Designing a minibinder against a DUF192 domain-containing protein

How can a small helical protein grip a surface where oily and aromatic side chains lie among charges of both signs? It has to cover the nonpolar patches without stranding charged groups away from water. That is the problem set by this target, a DUF192 domain-containing protein from a Gemmatimonadota bacterium.

Target sequence: MKLLVFLLAAAAAFPFAKPNAEVRLDSGGPANSVTAATEATALVIFRGDTVRAEVANTPETRGQGLMFRDAVPDGTGMLFVFDREAQRSFWMQNTFVALDVAWIDRNFVIVDIQQMEPETTDIHDGARPAMYALEVRQGWFAEKDIRVGDRCELIFSP

Starting 93-residue binder: LTEEEVREIIKAIRRKLLKVKTDEELGELIDEVGEIVEALLEILEEQAGDVELVSESKDMILEILWSLKFTAEKRGNKELAEKVQAIIDRVEQ

The predicted pose of the binder on its target:
């Protein structure tokens, strides 16, 4: 606790002039989608309803998420995959599509669902630890009667 | 240092990022984040035996850094995007 307070105070209290950034030409490939262009996909199946999801399983792909998308069509979304079950938070920075997010535990059970409004400043903390999270168009879970406690099946594509 | 403390630090950075409206504000935040990341890396080096802490902490740090970079790119500020990339490279060393 003491260290956290110290670092947070430092973060809040650091006014400084901007240094000029050094040049770095290649940040790892074409636009923010290199990993997404080669990333695995997954089917996330809830009884008779399926989401065809892009997989975000690296810090880069998870950091981008669904930013800058014009739409998230019904039956599509993004599956965030983590190495272990832990507290997971989501936000709507640079995200222009209204989303629902489901936190999913290591047993493939939804442990929380929240609605996220575009471009809001809220940080959305999952109510319980999660190994996965699934983002879909806002309203899709409710329309399909998918609720906390429901179990899914994950089928990853090579 | 604990995973929860790292998580709270990252959330504090995220809250500032969510309020950024100008390139000047983004640049100041990126500079501040660079100093925070250096401090975190030093502390994590002292705790290198806690493999899960270090791995999870670096993942959280990298996620916010990628978010910062994509934000700078969307704003068309290549200079700030490259500055964030330098911090990313530092973490991945």
């Amino acid at each position: 606790m003491k260290l956290l307070v110290f670092l947070l105070a430092a973060a809040a209290a650091f006014p400084f002039a901007k240094p000029n950034a050094e040049v770095r030409l290649d940040s790892g490939g074409p636009a923010n989608s290199v990993t997404a262009a080669t990333e695995a996909t997954a089917l996330v199946i809830f009884r008779g309803d399926t989401v065809r999801a892009e997989v975000a399983n690296t810090p880069e792909t998870r950091g981008q998420g669904l930013m800058f998308r014009d739409a998230v069509p019904d039956g599509t979304g993004m599956l965030f995959v983590f190495d272990r079950e832990a507290q997971r938070s989501f936000w709507m920075q640079n995200t222009f599509v209204a989303l629902d997010v489901a936190w999913i535990d290591r047993n493939f059970v939804i442990v929380d669902i929240q609605q996220m409004e575009p471009e809001t400043t809220d940080i959305h903390d999952g109510a319980r630890p999660a190994m996965y999270a699934l983002e879909v168009r806002q309203g899709w879970f409710a329309e399909k009667d998918i609720r906390v406690g429901d179990r899914c099946e994950l089928i990853f594509s090579p | 240092l604990t995973e929860e403390e790292v998580r709270e630090i990252i959330k504090a950075i995220r809250r500032k990022l969510l309020k950024v409206k100008t390139d000047e504000e983004l640049g100041e935040l990126i500079d501040e984040v660079g100093e925070i990341v250096e401090a975190l890396l030093e502390i994590l080096e002292e705790q290198a035996g806690d493999v899960e802490l270090v791995s999870e902490s670096k993942d959280m740090i990298l996620e916010i850094l990628w978010s910062l970079k994509f934000t700078a790119e969307k704003r068309g500020n290549k200079e700030l995007a490259e500055k964030v990339q330098a911090i990313i490279d530092r973490v991945e060393q």

All structures and shifts in binding here are computed, not measured. Each variant is built on and compared with the template, the best design so far.

1. Problem: Is binding up, down or flat after Arg7→Lys + Lys16→Arg + Glu79→Gln? Solution: Down, by prediction. In binder helix 1, Arg7 rests against target Gln87, which lysine only grazes. Positions 16 and 79 have no lasting target partner before or after, and binder Glu32 leaves target Phe14. The loosened Gln87 contact may matter, but no change is tested alone.

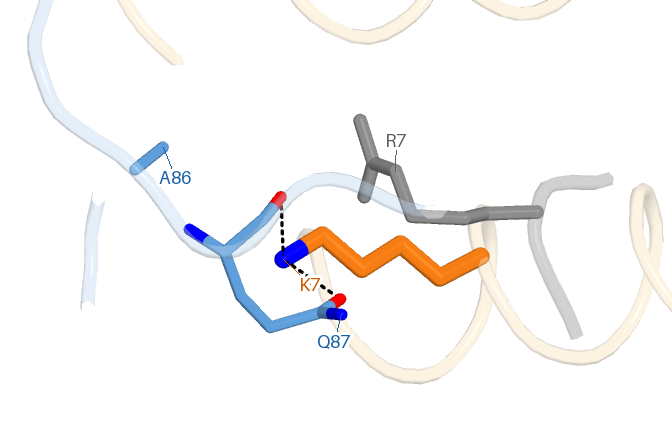
Arg7→Lys, with the old side chain gray, the new one orange, and target Ala86 and Gln87 blue. Each close-up shows one of several predicted models, with close polar atoms joined by dashes; the discussion ignores those that don't recur across predictions.

2. Problem: What is the effect of Glu73→Tyr on binding? Solution: Negative, as modelled. Neither side chain at this helix 3 position holds the target steadily, so direct contacts do not explain the decline. The binder shifts, its Glu32 leaving target Phe14 and its Glu52 settling against target Arg84.

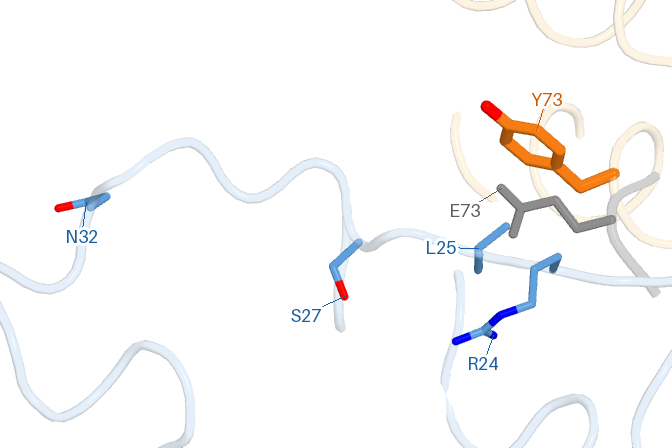
Glu73→Tyr, with target Arg24, Leu25, Ser27 and Asn32.

3. Problem: Does Lys74→Tyr affect how the binder holds the target? Solution: It seems to: predicted binding improves. Lys74 in helix 3 lies against target Phe68, while tyrosine reaches both Phe68 and Phe96. An aromatic ring plausibly suits this pair of rings better than a flexible chain does. Binder Phe70 also picks up target Glu60. This variant becomes the template.

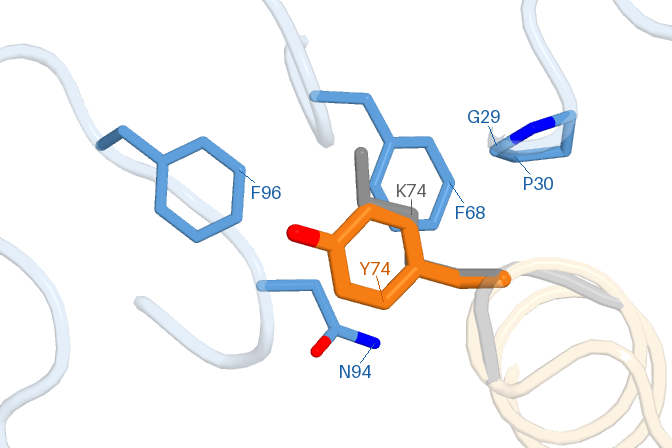
Lys74→Tyr, with target Phe68, Asn94 and Phe96 and the old binder overlaid on the new pose.

4. Problem: Does Leu18→Phe enhance affinity over the template? Solution: No, computed affinity is comparable, and the template stays. Leu18 in helix 1 touches target Trp91, Gln93, Thr121 and Ile123. The bulkier ring keeps only Gln93 and Thr121, while binder Lys11 settles onto target Ile123, perhaps compensating.

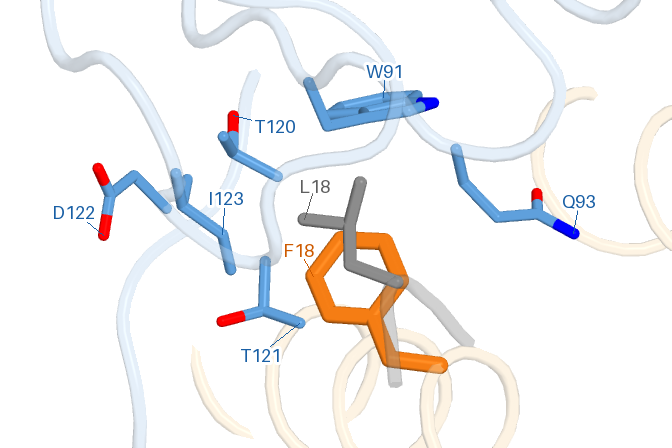
Leu18→Phe, with target Trp91, Gln93, Thr121 and Ile123.

5. Problem: Is Arg14→Lys + Leu18→Met + Ala39→Glu likely to harm binding? Solution: No, a large benefit is predicted. In helix 1, Lys14 keeps arginine's contacts with target Trp91 and Ile123, and flexible Met18 keeps Trp91, Thr121 and Ile123 but releases Gln93. In helix 2, Ala39 only brushes target Leu7, whereas glutamate lies against Lys2, Leu4 and Val5. Binder Lys11 gains packing with target Ile123, and binder Glu3 loses its salt bridge to target Arg84. The credit cannot be divided, and all three changes enter the template.

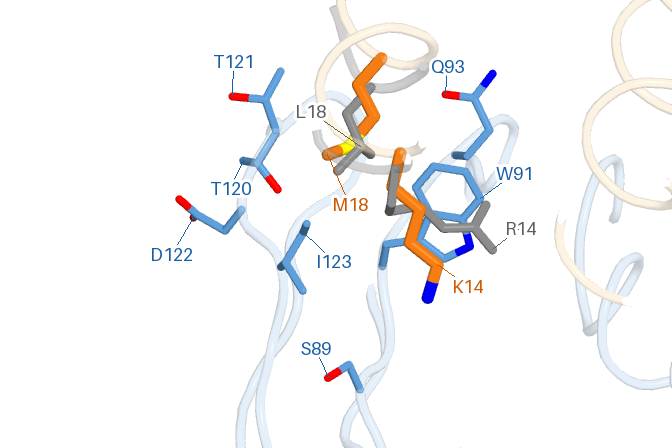
Leu18→Met + Arg14→Lys, with target Trp91, Gln93, Thr121 and Ile123.

6. Problem: Briefly, how does Glu39→Val change binding? Solution: It leaves predicted binding as is, and is not kept. Valine trades target Lys2, Leu4 and Val5 for Leu7. Glutamate's particular contacts therefore seem replaceable, though the returning salt bridge from binder Glu3 to target Arg84 may offset a loss.

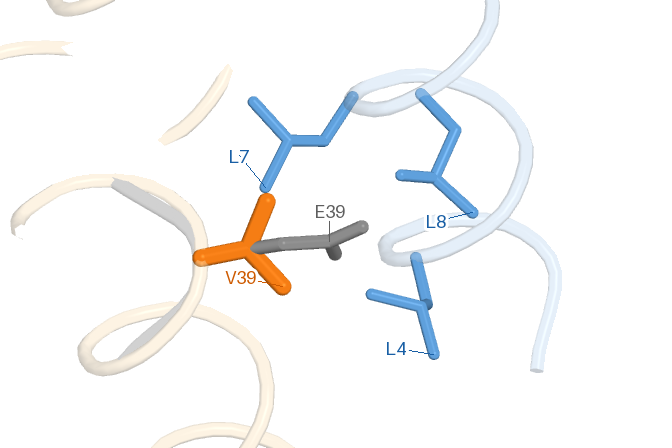
Glu39→Val, with target Leu4, Leu7 and Leu8 and the old binder overlaid on the new pose.

7. Problem: Up, down or flat: binding after Lys14→Leu + Asp59→Asn + Glu63→Thr? Solution: Far down, in the prediction. Both helix 3 changes remove salt bridges to target Arg62. Leu14 still meets target Trp91 and Ile123, but binder Leu17 and Ile64 come away from Trp91. Lost charge pairing, lost packing or both could be responsible.

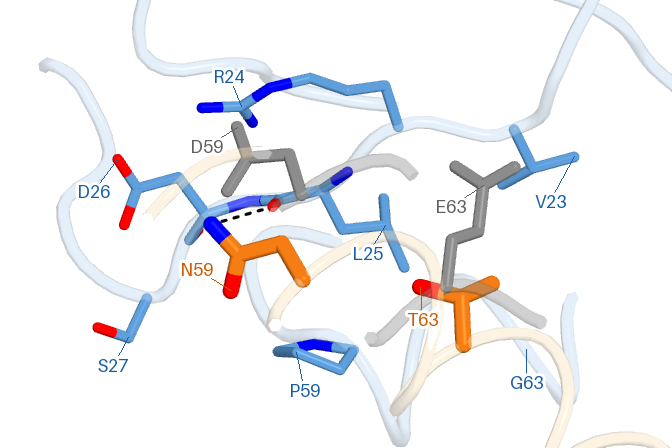
Asp59→Asn + Glu63→Thr, with target Pro59 and Gly63.

8. Problem: What is the effect of Glu8→Ile on binding? Solution: Neutral, as computed, so the template stands. Glu8 in helix 1 leans on target Ala11, while isoleucine finds no steady partner. That small contact appears to contribute little.

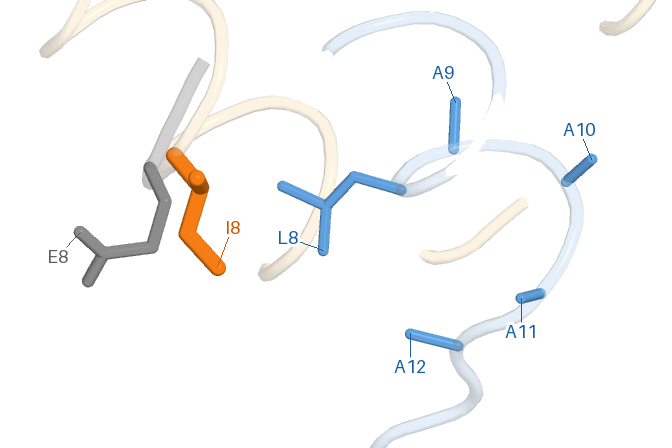
Glu8→Ile, with target Leu8 through Ala12.

9. Problem: Does Glu8→Leu affect binding? Solution: It doesn't appear to in the model, and Glu8 stays. Leucine also lets go of target Ala11. Contacts rearrange elsewhere, with binder Ile36 reaching target Leu7, but an oily side chain at position 8 seems to have nothing to bury itself against.

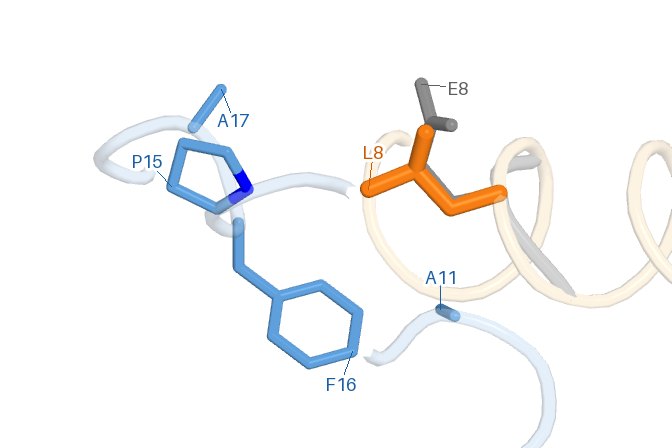
Glu8→Leu, with target Ala11, Pro15 and Phe16 and the old binder overlaid on the new pose.

10. Problem: Does the Ile9→Ala + Lys14→Leu + Asp59→Asn variant show enhanced affinity? Solution: No, predicted affinity is greatly diminished. Shortening Ile9 in helix 1 loses target Val5. Asn59 exchanges the salt bridge to target Arg62 for contact with Pro59 and a hydrogen bond to Asp83. Leu14 retains lysine's partners, yet binder Leu17 and Ile64 again leave target Trp91. The two changes shared with variant 7 are suspects, still unseparated.

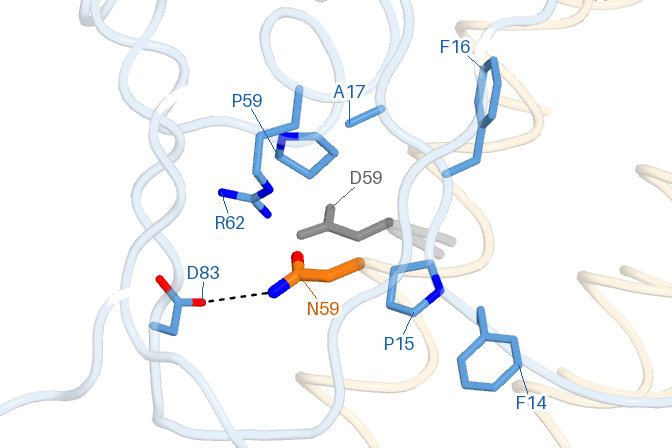
Asp59→Asn, with target Pro59, Arg62 and Asp83.

11. Problem: Is Lys14→Leu alone likely to be harmful? Solution: Yes, the predicted harm to binding is large. Leucine still touches target Trp91 and Ile123, but binder Leu17 and Met18 lose Trp91. Lysine, like the original arginine, offers a long chain with a positive tip, which may interact favorably with the tryptophan ring and help seat its neighbors. This change could be enough to explain the declines in variants 7 and 10.

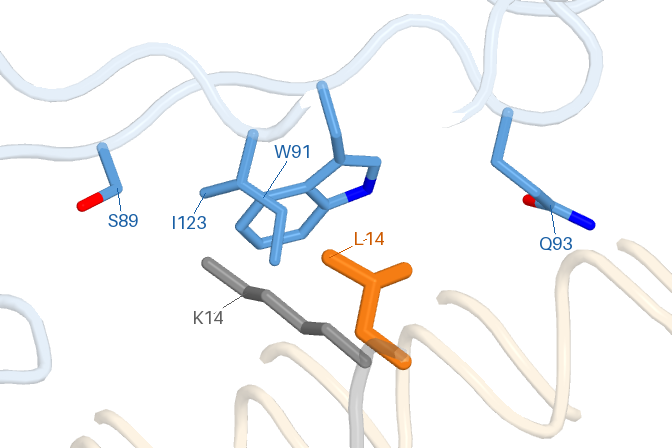
Lys14→Leu, with target Ser89, Trp91, Gln93 and Ile123.

12. Problem: How does Lys11→Phe + Glu52→Tyr + Met60→Ile change binding? Solution: It erodes modelled binding. Phe11 in helix 1 keeps target Ile123 and adds Ser89, but cannot form lysine's salt bridge to Asp125. Tyr52 in helix 3 stays against target Arg84 without glutamate's salt bridge. Position 60 has no stable target contact either way. The lost charge pairs are a plausible cause, although binder Arg7 and Glu3 take up those same partners.

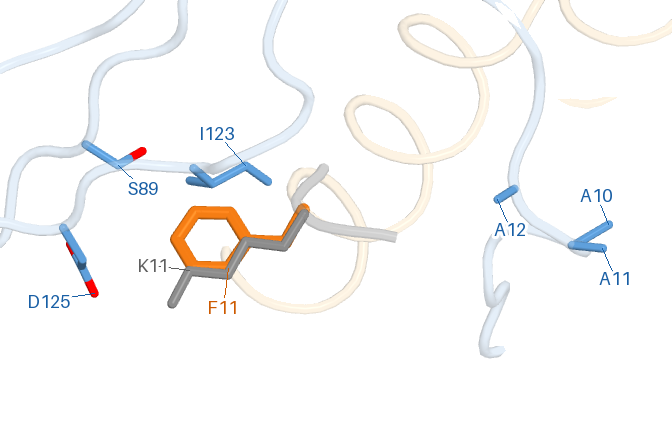
Lys11→Phe, with target Ser89, Ile123 and Asp125.

13. Problem: Is binding up, down or flat after Glu8→Ile + Leu17→Asp + Glu39→Val? Solution: Flat, by prediction, and none is carried forward. Ile8 loses target Ala11 and Val39 moves to target Leu7, as each does alone. In helix 1, Asp17 keeps leucine's contact with target Trp91 and replaces packing against Gln93 with a hydrogen bond, which may make its charge tolerable.

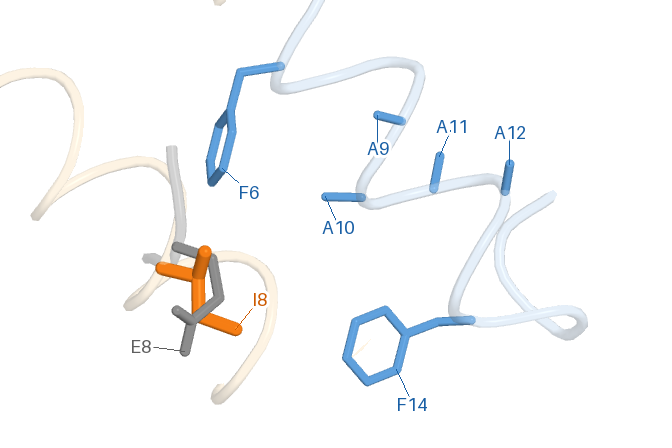
Glu8→Ile, with target Phe6, Ala11 and Phe14.

14. Problem: What effect does Asp59→Ile have on binding? Solution: Neutral, as modelled, leaving the template in place. Isoleucine gives up the salt bridge to target Arg62 and merely skims Pro59, Arg62 and Asp83. That bridge appears dispensable, perhaps because exposed charges are already well served by water.

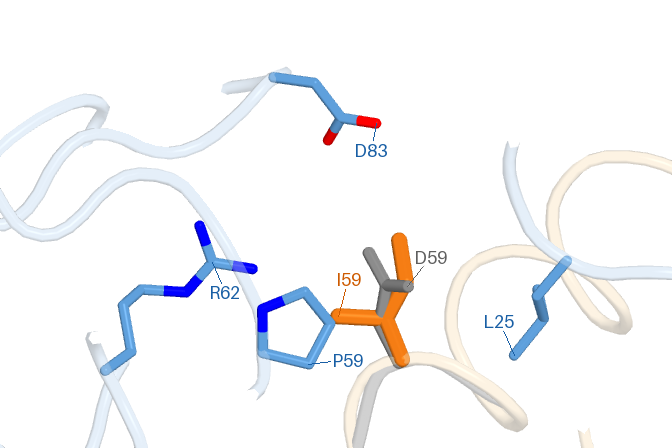
Asp59→Ile, with target Pro59, Arg62 and Asp83 and the old binder overlaid on the new pose.

15. Problem: Does Asp59→Lys affect binding? Solution: It isn't predicted to, and the template holds. Lysine pairs with target Asp83 instead of Arg62 and rests on target Pro59. With target charges of both signs within reach, reversing this charge seems simply to swap partners.

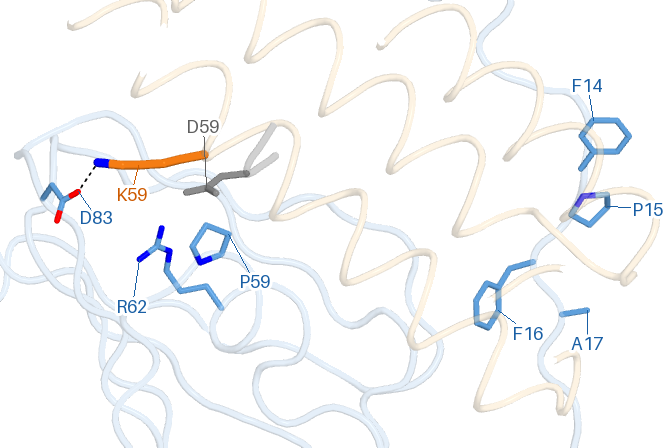
Asp59→Lys, with target Pro59, Arg62 and Asp83.

16. Problem: Does Asp59→Asn alone enhance affinity over the template? Solution: No, expected affinity is comparable, so Asp59 remains. A hydrogen bond to target Asp83 replaces the salt bridge to Arg62. This change is therefore unlikely to drive the declines in variants 7 and 10.

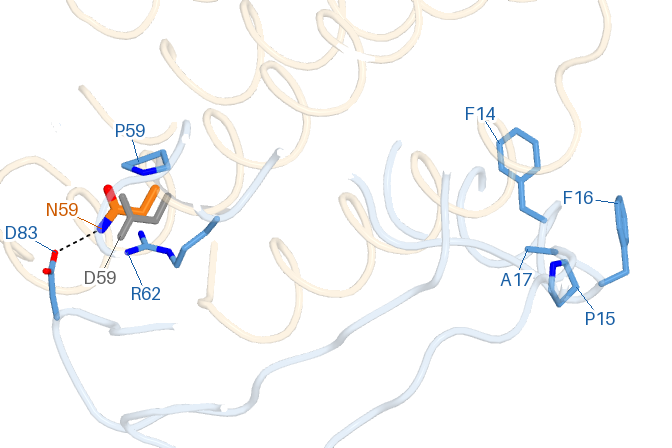
Asp59→Asn, with target Pro59, Arg62 and Asp83.

17. Problem: Is Leu40→Ala likely to harm binding? Solution: No, it is predicted to be neutral, and is not adopted. Leu40 in helix 2 sits against target Val5, whereas alanine hardly reaches target Leu4. This nonpolar contact seems to bear little load.

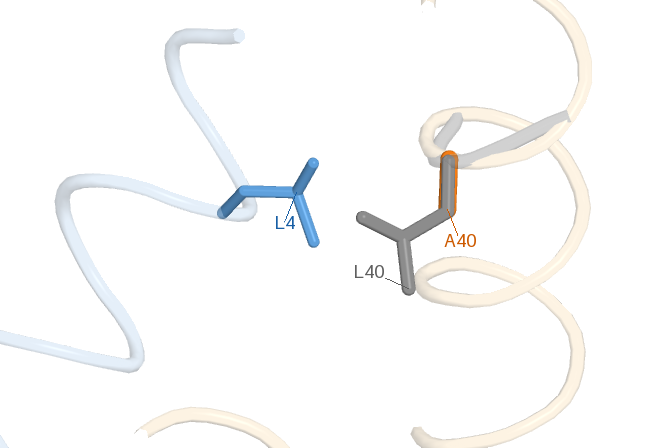
Leu40→Ala, with target Leu4 and the old binder overlaid on the new pose.

The best design overall is variant 5, carrying Arg14→Lys + Leu18→Met + Ala39→Glu + Lys74→Tyr. It is predicted to bind far better than the starting design, with a confidently modelled interface.

Final sequence: LTEEEVREIIKAIKRKLMKVKTDEELGELIDEVGEIVEELLEILEEQAGDVELVSESKDMILEILWSLKFTAEYRGNKELAEKVQAIIDRVEQ

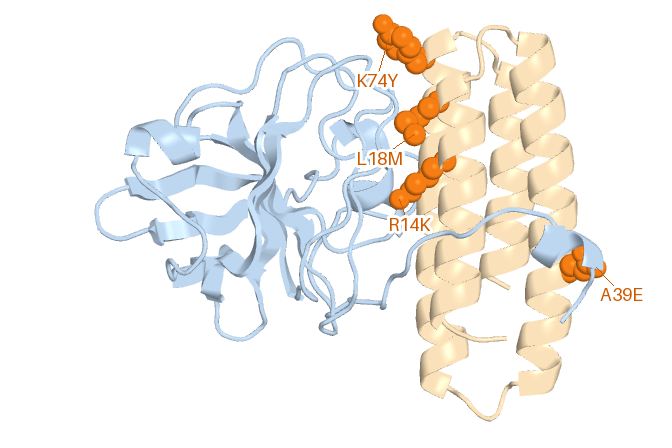
The final complex, with the target pale blue, the binder pale orange and side chains that differ from the start as orange spheres.

What does this target want from a binder? The pose shifts in every variant, so explanations remain inferences, but the predictions favor two anchors. In binder helix 1, they favor a long, positive side chain at position 14 against target Trp91 and Ile123, best seen as lysine alongside Met18. In helix 3, they favor tyrosine at position 74 against target Phe68 and Phe96. Binder Trp66 and Phe70 also cover the target helix spanning Pro59 to Gln64, though neither is varied.

On weaker evidence from combined changes, the predictions favor keeping binder Lys11, Glu52 and Glu63 paired with target Asp125, Arg84 and Arg62, respectively, and binder Arg7 against target Gln87. Binder positions 8, 17, 39, 40 and 59 tolerate the alternatives tried. The predictions argue against tyrosine at position 73 and, most strongly, leucine at position 14, even though it touches the same target residues as lysine.